# Tuning an antibody against a Cryptococcus dynein light chain

The surface covered by the starting antibody Fv comprised a helix, the loop following it and neighbouring β-strands of its target, the roadblock-type dynein light chain from Cryptococcus neoformans var. grubii. All structures and binding outcomes described here were computed, not measured.

Target sequence: MQSAPEVETTLARLSTYRNIRGVMVLTRTRHTADTSNTSDTAVLQTTGTVFEGDGGKRYASAVESIVGGVTKALKECDESDEPKFMRIRTKKHELIITPDDKYVLVVLQDPGQ

Starting antibody: VH: QVQLVQSGAEVKKPGSSVKVSCKASGGFLIDAEFSWVRQAPGQGLEWMGWILPLLGQRNYAQKFQGRVIITADESSNTAYMELNSLKSEDTAVYYCAKEDFVLLDKRDGKPTQPEAIWGQGTMVTVSS VL: DIVLTQTPLSLPVSLGDQASISCRSSQSLLNAQGNTFLHWYLQKPGQSPKLLIYKVSNRASGVPDRFSGSGSGTDFTLKISRVEAEDLGVYFCSQELNNQGITFGAGTKLELK

Backbone model:
Amino acid sequence: MQSAPEVETTLARLSTYRNIRGVMVLTRTRHTADTSNTSDTAVLQTTGTVFEGDGGKRYASAVESIVGGVTKALKECDESDEPKFMRIRTKKHELIITPDDKYVLVVLQDPGQ
Amino acid sequence: QVQLVQSGAEVKKPGSSVKVSCKASGGFLIDAEFSWVRQAPGQGLEWMGWILPLLGQRNYAQKFQGRVIITADESSNTAYMELNSLKSEDTAVYYCAKEDFVLLDKRDGKPTQPEAIWGQGTMVTVSS
Amino acid sequence: DIVLTQTPLSLPVSLGDQASISCRSSQSLLNAQGNTFLHWYLQKPGQSPKLLIYKVSNRASGVPDRFSGSGSGTDFTLKISRVEAEDLGVYFCSQELNNQGITFGAGTKLELK
């Protein structure tokens, strides 16, 4: 199934800004106990060569781990809390992660100002 | 339902500054590009700049470079536009406009269309 | 800067007439991903602008099907098949080609004869 039109519009719009290396949308699946190591099956759509092929799979897996770990940590402080926005400055890039009920939007960009 | 509510009308003297606020309700500032657009009496629309809080980026129209400062405060869900060194030709209605980048439907099964939502406008009058 | 030229600047009509408004860009608005972010707005007296058509030909939510948009590259058209009283006002085209900011046409006033 092709991505929903709103996902295509979001990726097209975001990829037009300068310094964007890639944009990724993940589905938040309820494949609980039987999703062993196939987190890459959650990738709905990407733009940018950084997210093609194995690169996309590695980033999707990393993002799922980050969101999961942060969610767990926050619930230990407040059971009703969850992450809504993360901006992670790495040595090479900025990784932006915005989890939502249905999707996770991921942006990899070069550091700007 | 998302709404943009702007601060009230202002009367300013030449040479002063104005700061207009635009509070988003029912949505999040982080999800959008926020533009400031002005309209002098009887004139067309003039884009001043945008801020993109998600990416931490800003862009200003050349005409306003050096006089305009656009900011956003995610904690209060409010965008701001400050215009310095006011002149009489800066008399206009100032609009904020929100265009969502994250158009993902938060309720299952309902498609989302792109929206460009405008605030009600803030009249700024620069005169003696 | 990308200049949008609207014609006509004033369009007197009778109710029930067809109306056609042109927007011409100083350069192609087709971006690298094959999208064209050209939009049409209606501003009624005393009101803020409202989106009618996005990405050339897509009607915004709640916009009647008597409104249609078309065009490509540098030439774009908004058509109203049968003008109604609530359609009176000023129509603006706008564009956002990446990294160049937003520009508006000068507007077309749709008014009764």

Residues are numbered sequentially along each chain, and "heavy-chain" and "light-chain" always refer to the antibody.

At the outset, target Arg13 formed salt bridges with heavy-chain Glu33 and Glu99 and light-chain Glu96. Target Tyr17 lay against heavy-chain Trp50, Leu52, Leu55 and Phe101, while the CDR-H2 backbone hydrogen-bonded to target Arg87 and Gln109.

## 1. Heavy-chain L55I, light-chain N31V

Predicted binding was far weaker with heavy-chain L55I and light-chain N31V. In the parent, heavy-chain Leu55 of CDR-H2 nestled against target Tyr17, Ile20, Val107 and Gln109, whereas light-chain Asn31 of CDR-L1 only grazed target Thr16. Isoleucine branches closer to the backbone than leucine and may have fitted poorly, but the mutant could not be placed reliably on the target.

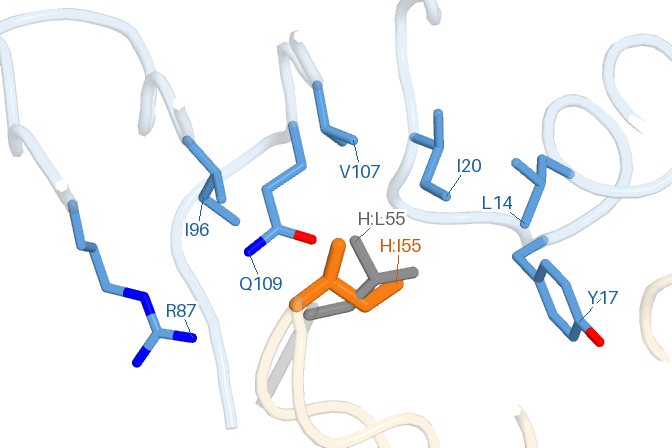
Heavy-chain L55I, with the old side chain gray, the new one orange and target residues, including Tyr17, Ile20 and Val107, blue. The close-ups each come from a single predicted structure, whose polar contacts are dashed; the text counts only contacts that most of the models share.

## 2. Heavy-chain L55W and L103Q

Pairing heavy-chain L55W with L103Q sharply decreased predicted affinity. Heavy-chain Leu103 of CDR-H3 had merely brushed target Glu6 and Thr10, so the likelier problem was tryptophan's bulk in the space heavy-chain Leu55 had filled. No dependable pose emerged to confirm this.

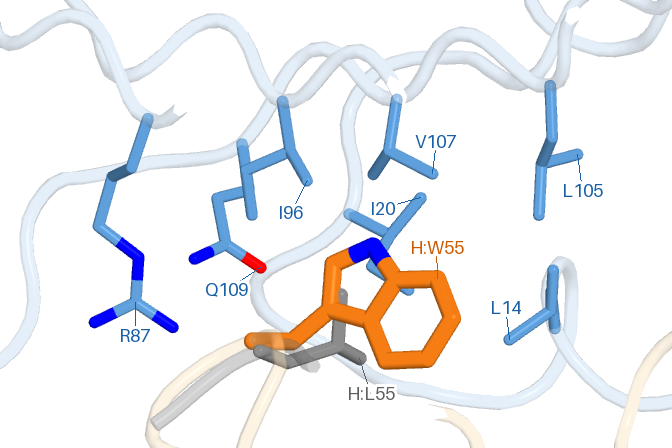
Heavy-chain L55W beside target Leu14, Ile20, Ile96 and Val107.

## 3. Heavy-chain E33M and L55D, light-chain N31R

The mutant carrying heavy-chain E33M and L55D with light-chain N31R was much less likely to bind, by the model. Its position on the target was uncertain. Methionine could not reproduce the salt bridge from heavy-chain Glu33 of CDR-H1 to target Arg13, and aspartate put a charge where leucine had met nonpolar side chains. Either could have hurt, as could the added arginine.

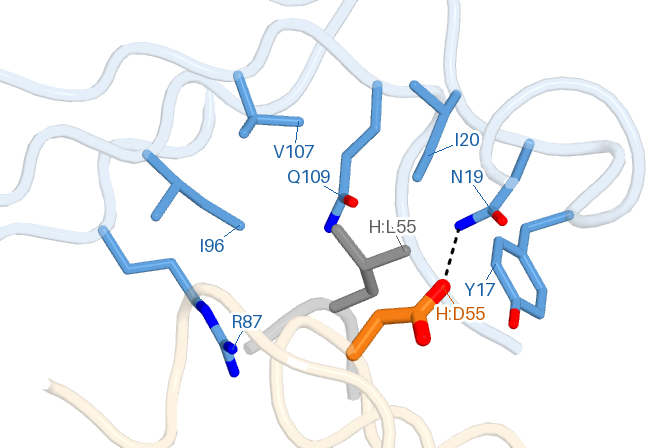
Heavy-chain L55D with target Tyr17, Ile20, Arg87 and Val107.

## 4. Heavy-chain L55I, light-chain K55A

Heavy-chain L55I, now with light-chain K55A, had a strongly negative predicted effect. Light-chain Lys55 of CDR-L2 had scarcely reached target Thr9. Both isoleucine mutants lacked a trustworthy pose despite different accompanying replacements, which cast suspicion on the shared one.

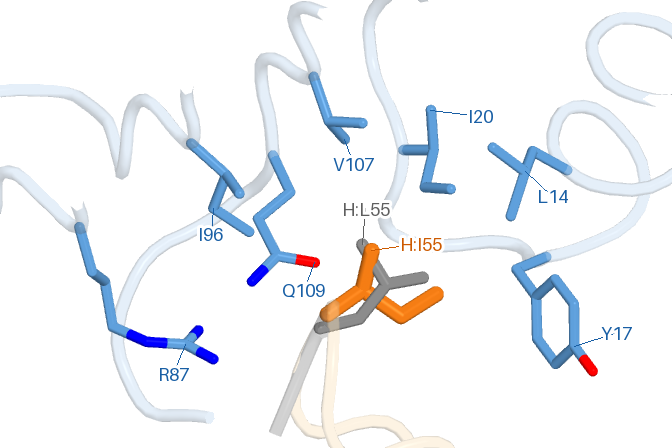
Heavy-chain L55I among target Tyr17, Ile20, Val107 and Gln109.

## 5. Heavy-chain P53Y and G56E

Together, heavy-chain P53Y and G56E were predicted to diminish binding greatly. In the parent's CDR-H2, the Pro53 backbone hydrogen-bonded to target Arg87, which heavy-chain Gly56 touched lightly. Proline restricts a backbone and glycine permits unusual turns, so replacing both may have distorted the loop, although the new contacts could not be established.

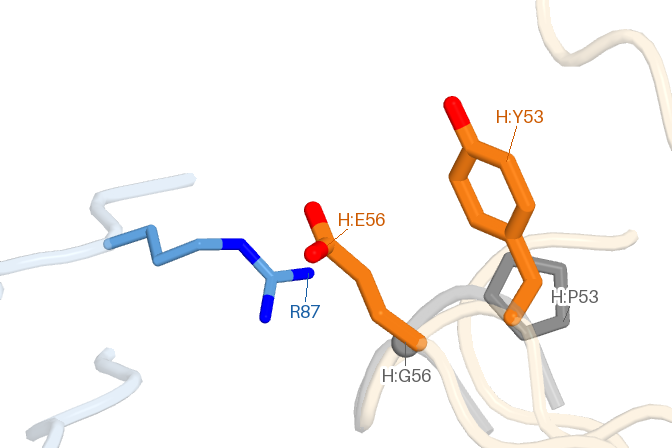
Heavy-chain G56E and P53Y near target Arg87.

## 6. Heavy-chain L104I, light-chain N98T

Predicted affinity decreased with heavy-chain L104I and light-chain N98T, so the starting antibody remained the parent. Heavy-chain Leu104 of CDR-H3 had rested against target Val7 and Tyr103, but isoleucine kept only the tyrosine contact. Light-chain residue 98 in CDR-L3 skimmed target Thr16 before and after, making reduced CDR-H3 packing the more plausible cause.

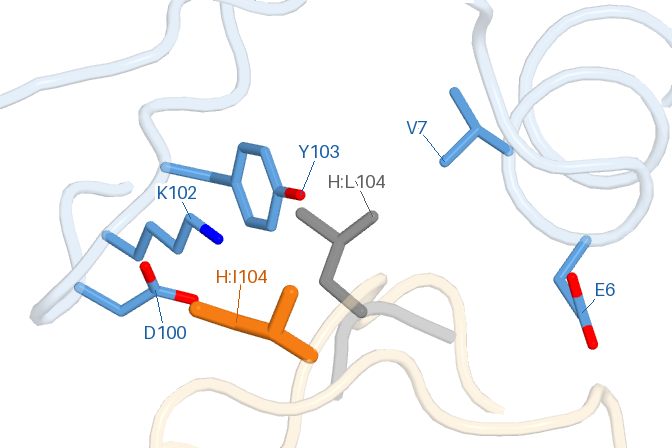
Heavy-chain L104I with target Glu6, Val7 and Tyr103.

## 7. Heavy-chain F101L

Predicted affinity increased with heavy-chain F101L, and this mutant became the parent. Like phenylalanine, leucine lay against target Arg13, Leu14 and Tyr17 and made a backbone hydrogen bond to target Thr10.

The differences appeared elsewhere. Heavy-chain Val102 gained contact with target Leu105, and heavy-chain Leu104 with target Glu6. Packing was lost between heavy-chain Leu55 and target Gln109, and between light-chain Phe37 and target Ala12. The smaller, still hydrophobic side chain perhaps let CDR-H3 settle more closely.

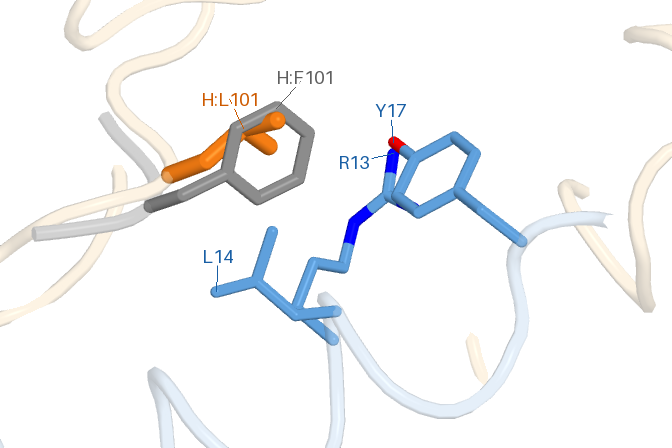
Heavy-chain F101L beside target Arg13, Leu14 and Tyr17.

## 8. Light-chain E96M

Light-chain E96M made predicted binding weaker than the new parent's. This CDR-L3 replacement exchanged a salt bridge to target Arg13 for packing against target Arg13, Thr16 and Tyr17, while light-chain Phe37 regained target Ala12. In this parent, the added packing apparently did not repay the lost charge pairing.

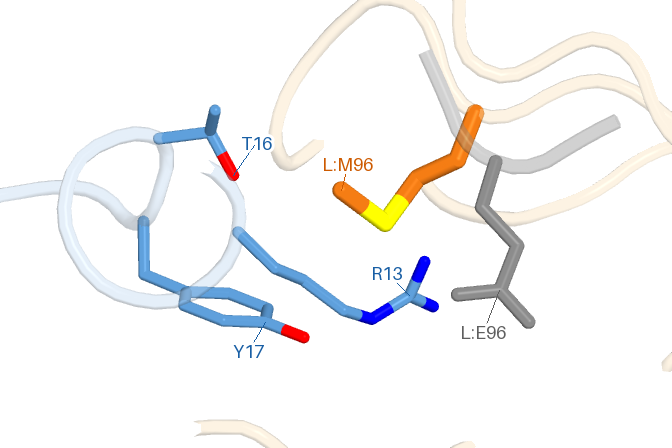
Light-chain E96M with target Arg13, Thr16 and Tyr17.

## 9. Heavy-chain L52Q, P53R and L55F

The predicted effect of heavy-chain L52Q, P53R and L55F was severely negative. No convincing complex was obtained, but each CDR-H2 replacement carried a risk. Glutamine made a contact with target Tyr17 polar, arginine brought positive charge near target Arg87, and phenylalanine needed more room beside target Ile20 and Val107.

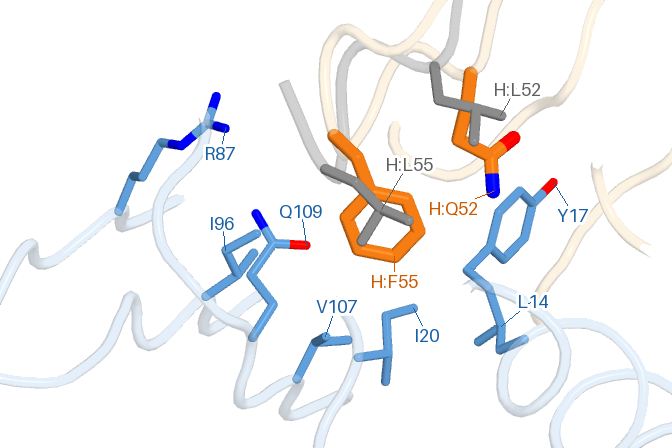
Heavy-chain L55F and L52Q near target Tyr17, Ile20 and Val107.

## 10. Heavy-chain L104F, light-chain I102Y

Heavy-chain L104F with light-chain I102Y was predicted to boost binding, and both were carried forward. Phenylalanine retained leucine's contacts with target Glu6, Val7, Thr10, Val25 and Tyr103, though not Leu105. Nearby, heavy-chain Val102 reached target Thr10, and heavy-chain Lys106 gained packing against target Asp100 and a backbone hydrogen bond with target Lys102. Heavy-chain Asp105 no longer sat close to the like-charged target Asp100.

The aromatic ring may have seated CDR-H3 better. Light-chain residue 102 in CDR-L3 made no lasting contact in either form, but an indirect contribution remained possible.

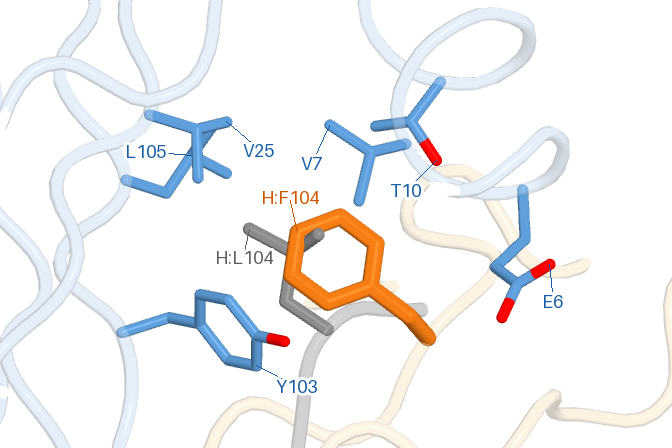
Heavy-chain L104F among target Val7, Thr10, Val25 and Tyr103.

## 11. Heavy-chain L103S, K106A and D108E

With heavy-chain L103S, K106A and D108E, the antibody was less likely to bind, by the model. Within CDR-H3, Ser103 traded packing against target Thr9 for additional hydrogen bonds to target Glu6 and Thr10. Heavy-chain Ala106 touched only target Lys102, losing lysine's packing against target Thr98, Asp100 and Tyr103 along with its backbone hydrogen bonds. Heavy-chain residue 108 lost a marginal contact with target Lys102. These losses probably outweighed serine's new bonds.

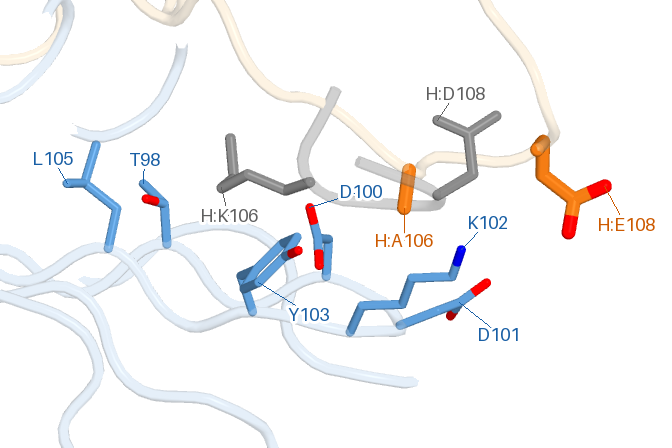
Heavy-chain K106A and D108E with target Thr98, Asp100, Lys102 and Tyr103.

## 12. Heavy-chain I30R and D105L

Introducing heavy-chain I30R and D105L decreased predicted affinity steeply. Residue 30 in CDR-H1 still leaned on target Phe85, but the antibody shifted. Whereas heavy-chain Asp105 had hardly met target Tyr103, leucine contacted target Thr10 and made a backbone hydrogen bond with target Glu8. Heavy-chain Val102 and Leu103 lost contacts with that helix, suggesting that the new leucine had displaced its neighbours.

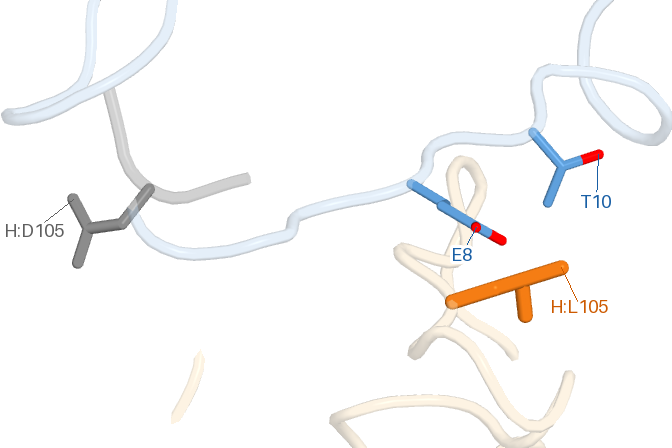
Heavy-chain D105L near target Glu8 and Thr10, with the parent laid onto the new pose.

## 13. Heavy-chain E33I, L54Y and P111T

Combining heavy-chain E33I, L54Y and P111T gave weaker predicted binding. In CDR-H2, Tyr54 exchanged leucine's contact with target Leu14 for broad packing across the target's strands and a hydrogen bond to target Thr98. However, heavy-chain residue 33 lost its hydrogen bond to target Tyr17, heavy-chain residue 111 left target Glu6, and heavy-chain Lys106 lost its backbone pairing. The local gain seemingly failed to offset losses elsewhere.

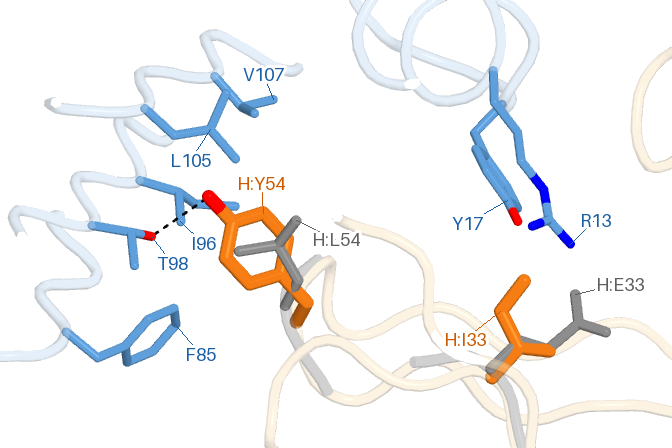
Heavy-chain L54Y and E33I with target Arg13, Tyr17, Phe85 and Thr98.

## 14. Heavy-chain P53L, light-chain E96T and Q100D

Heavy-chain P53L with light-chain E96T and Q100D had a positive predicted effect, and all were kept. Heavy-chain Leu53 preserved proline's backbone hydrogen bond to target Arg87. Neither CDR-L3 position engaged the target consistently before or after, so in this parent light-chain Glu96 had no steady salt bridge to lose. The contacts did not explain the gain.

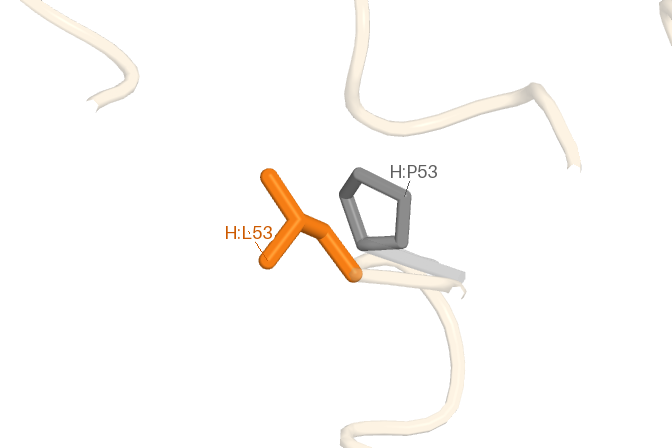
Heavy-chain P53L, with no target residue close enough to draw.

## The resulting antibody

Mutant 14 was the best overall, with far stronger predicted binding than the start and a confidently modelled interface. It carried heavy-chain P53L, F101L and L104F and light-chain E96T, Q100D and I102Y.

Final antibody: VH: QVQLVQSGAEVKKPGSSVKVSCKASGGFLIDAEFSWVRQAPGQGLEWMGWILLLLGQRNYAQKFQGRVIITADESSNTAYMELNSLKSEDTAVYYCAKEDLVLFDKRDGKPTQPEAIWGQGTMVTVSS VL: DIVLTQTPLSLPVSLGDQASISCRSSQSLLNAQGNTFLHWYLQKPGQSPKLLIYKVSNRASGVPDRFSGSGSGTDFTLKISRVEAEDLGVYFCSQTLNNDGYTFGAGTKLELK

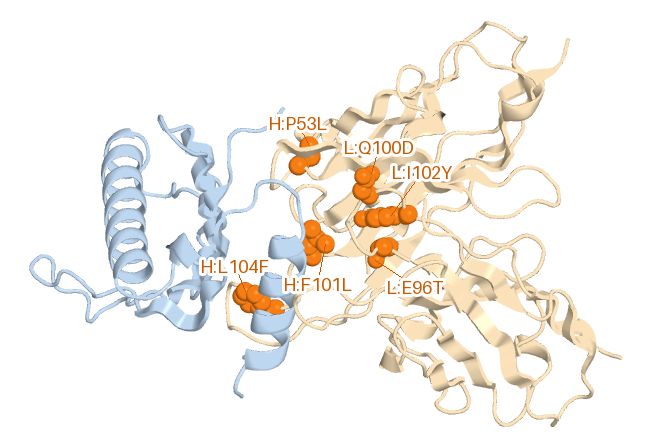
The final complex, with the target pale blue, the antibody pale orange and side chains differing from the start as orange spheres.

## What this target wanted from a binder

The predictions favored an interface carried mainly by the heavy chain. In CDR-H2, they favored Leu55 against target Tyr17, Ile20 and Val107, with backbone hydrogen bonds to target Arg87 and Gln109. In CDR-H3, they favored leucine over phenylalanine at 101 and, in combination with other replacements, an aromatic residue at 104 and the long lysine at 106. Acidic heavy-chain Glu33 and Glu99 remained paired with target Arg13, while polar light-chain Asn99 hydrogen-bonded to target Arg13 and Thr16.

The predictions disfavored every mutant with a β-branched, aromatic or charged residue at heavy-chain 55, although that position was never changed alone. They also disfavored mutants that gained contacts at the expense of an existing salt bridge or of CDR-H3's backbone hydrogen bonds to the target.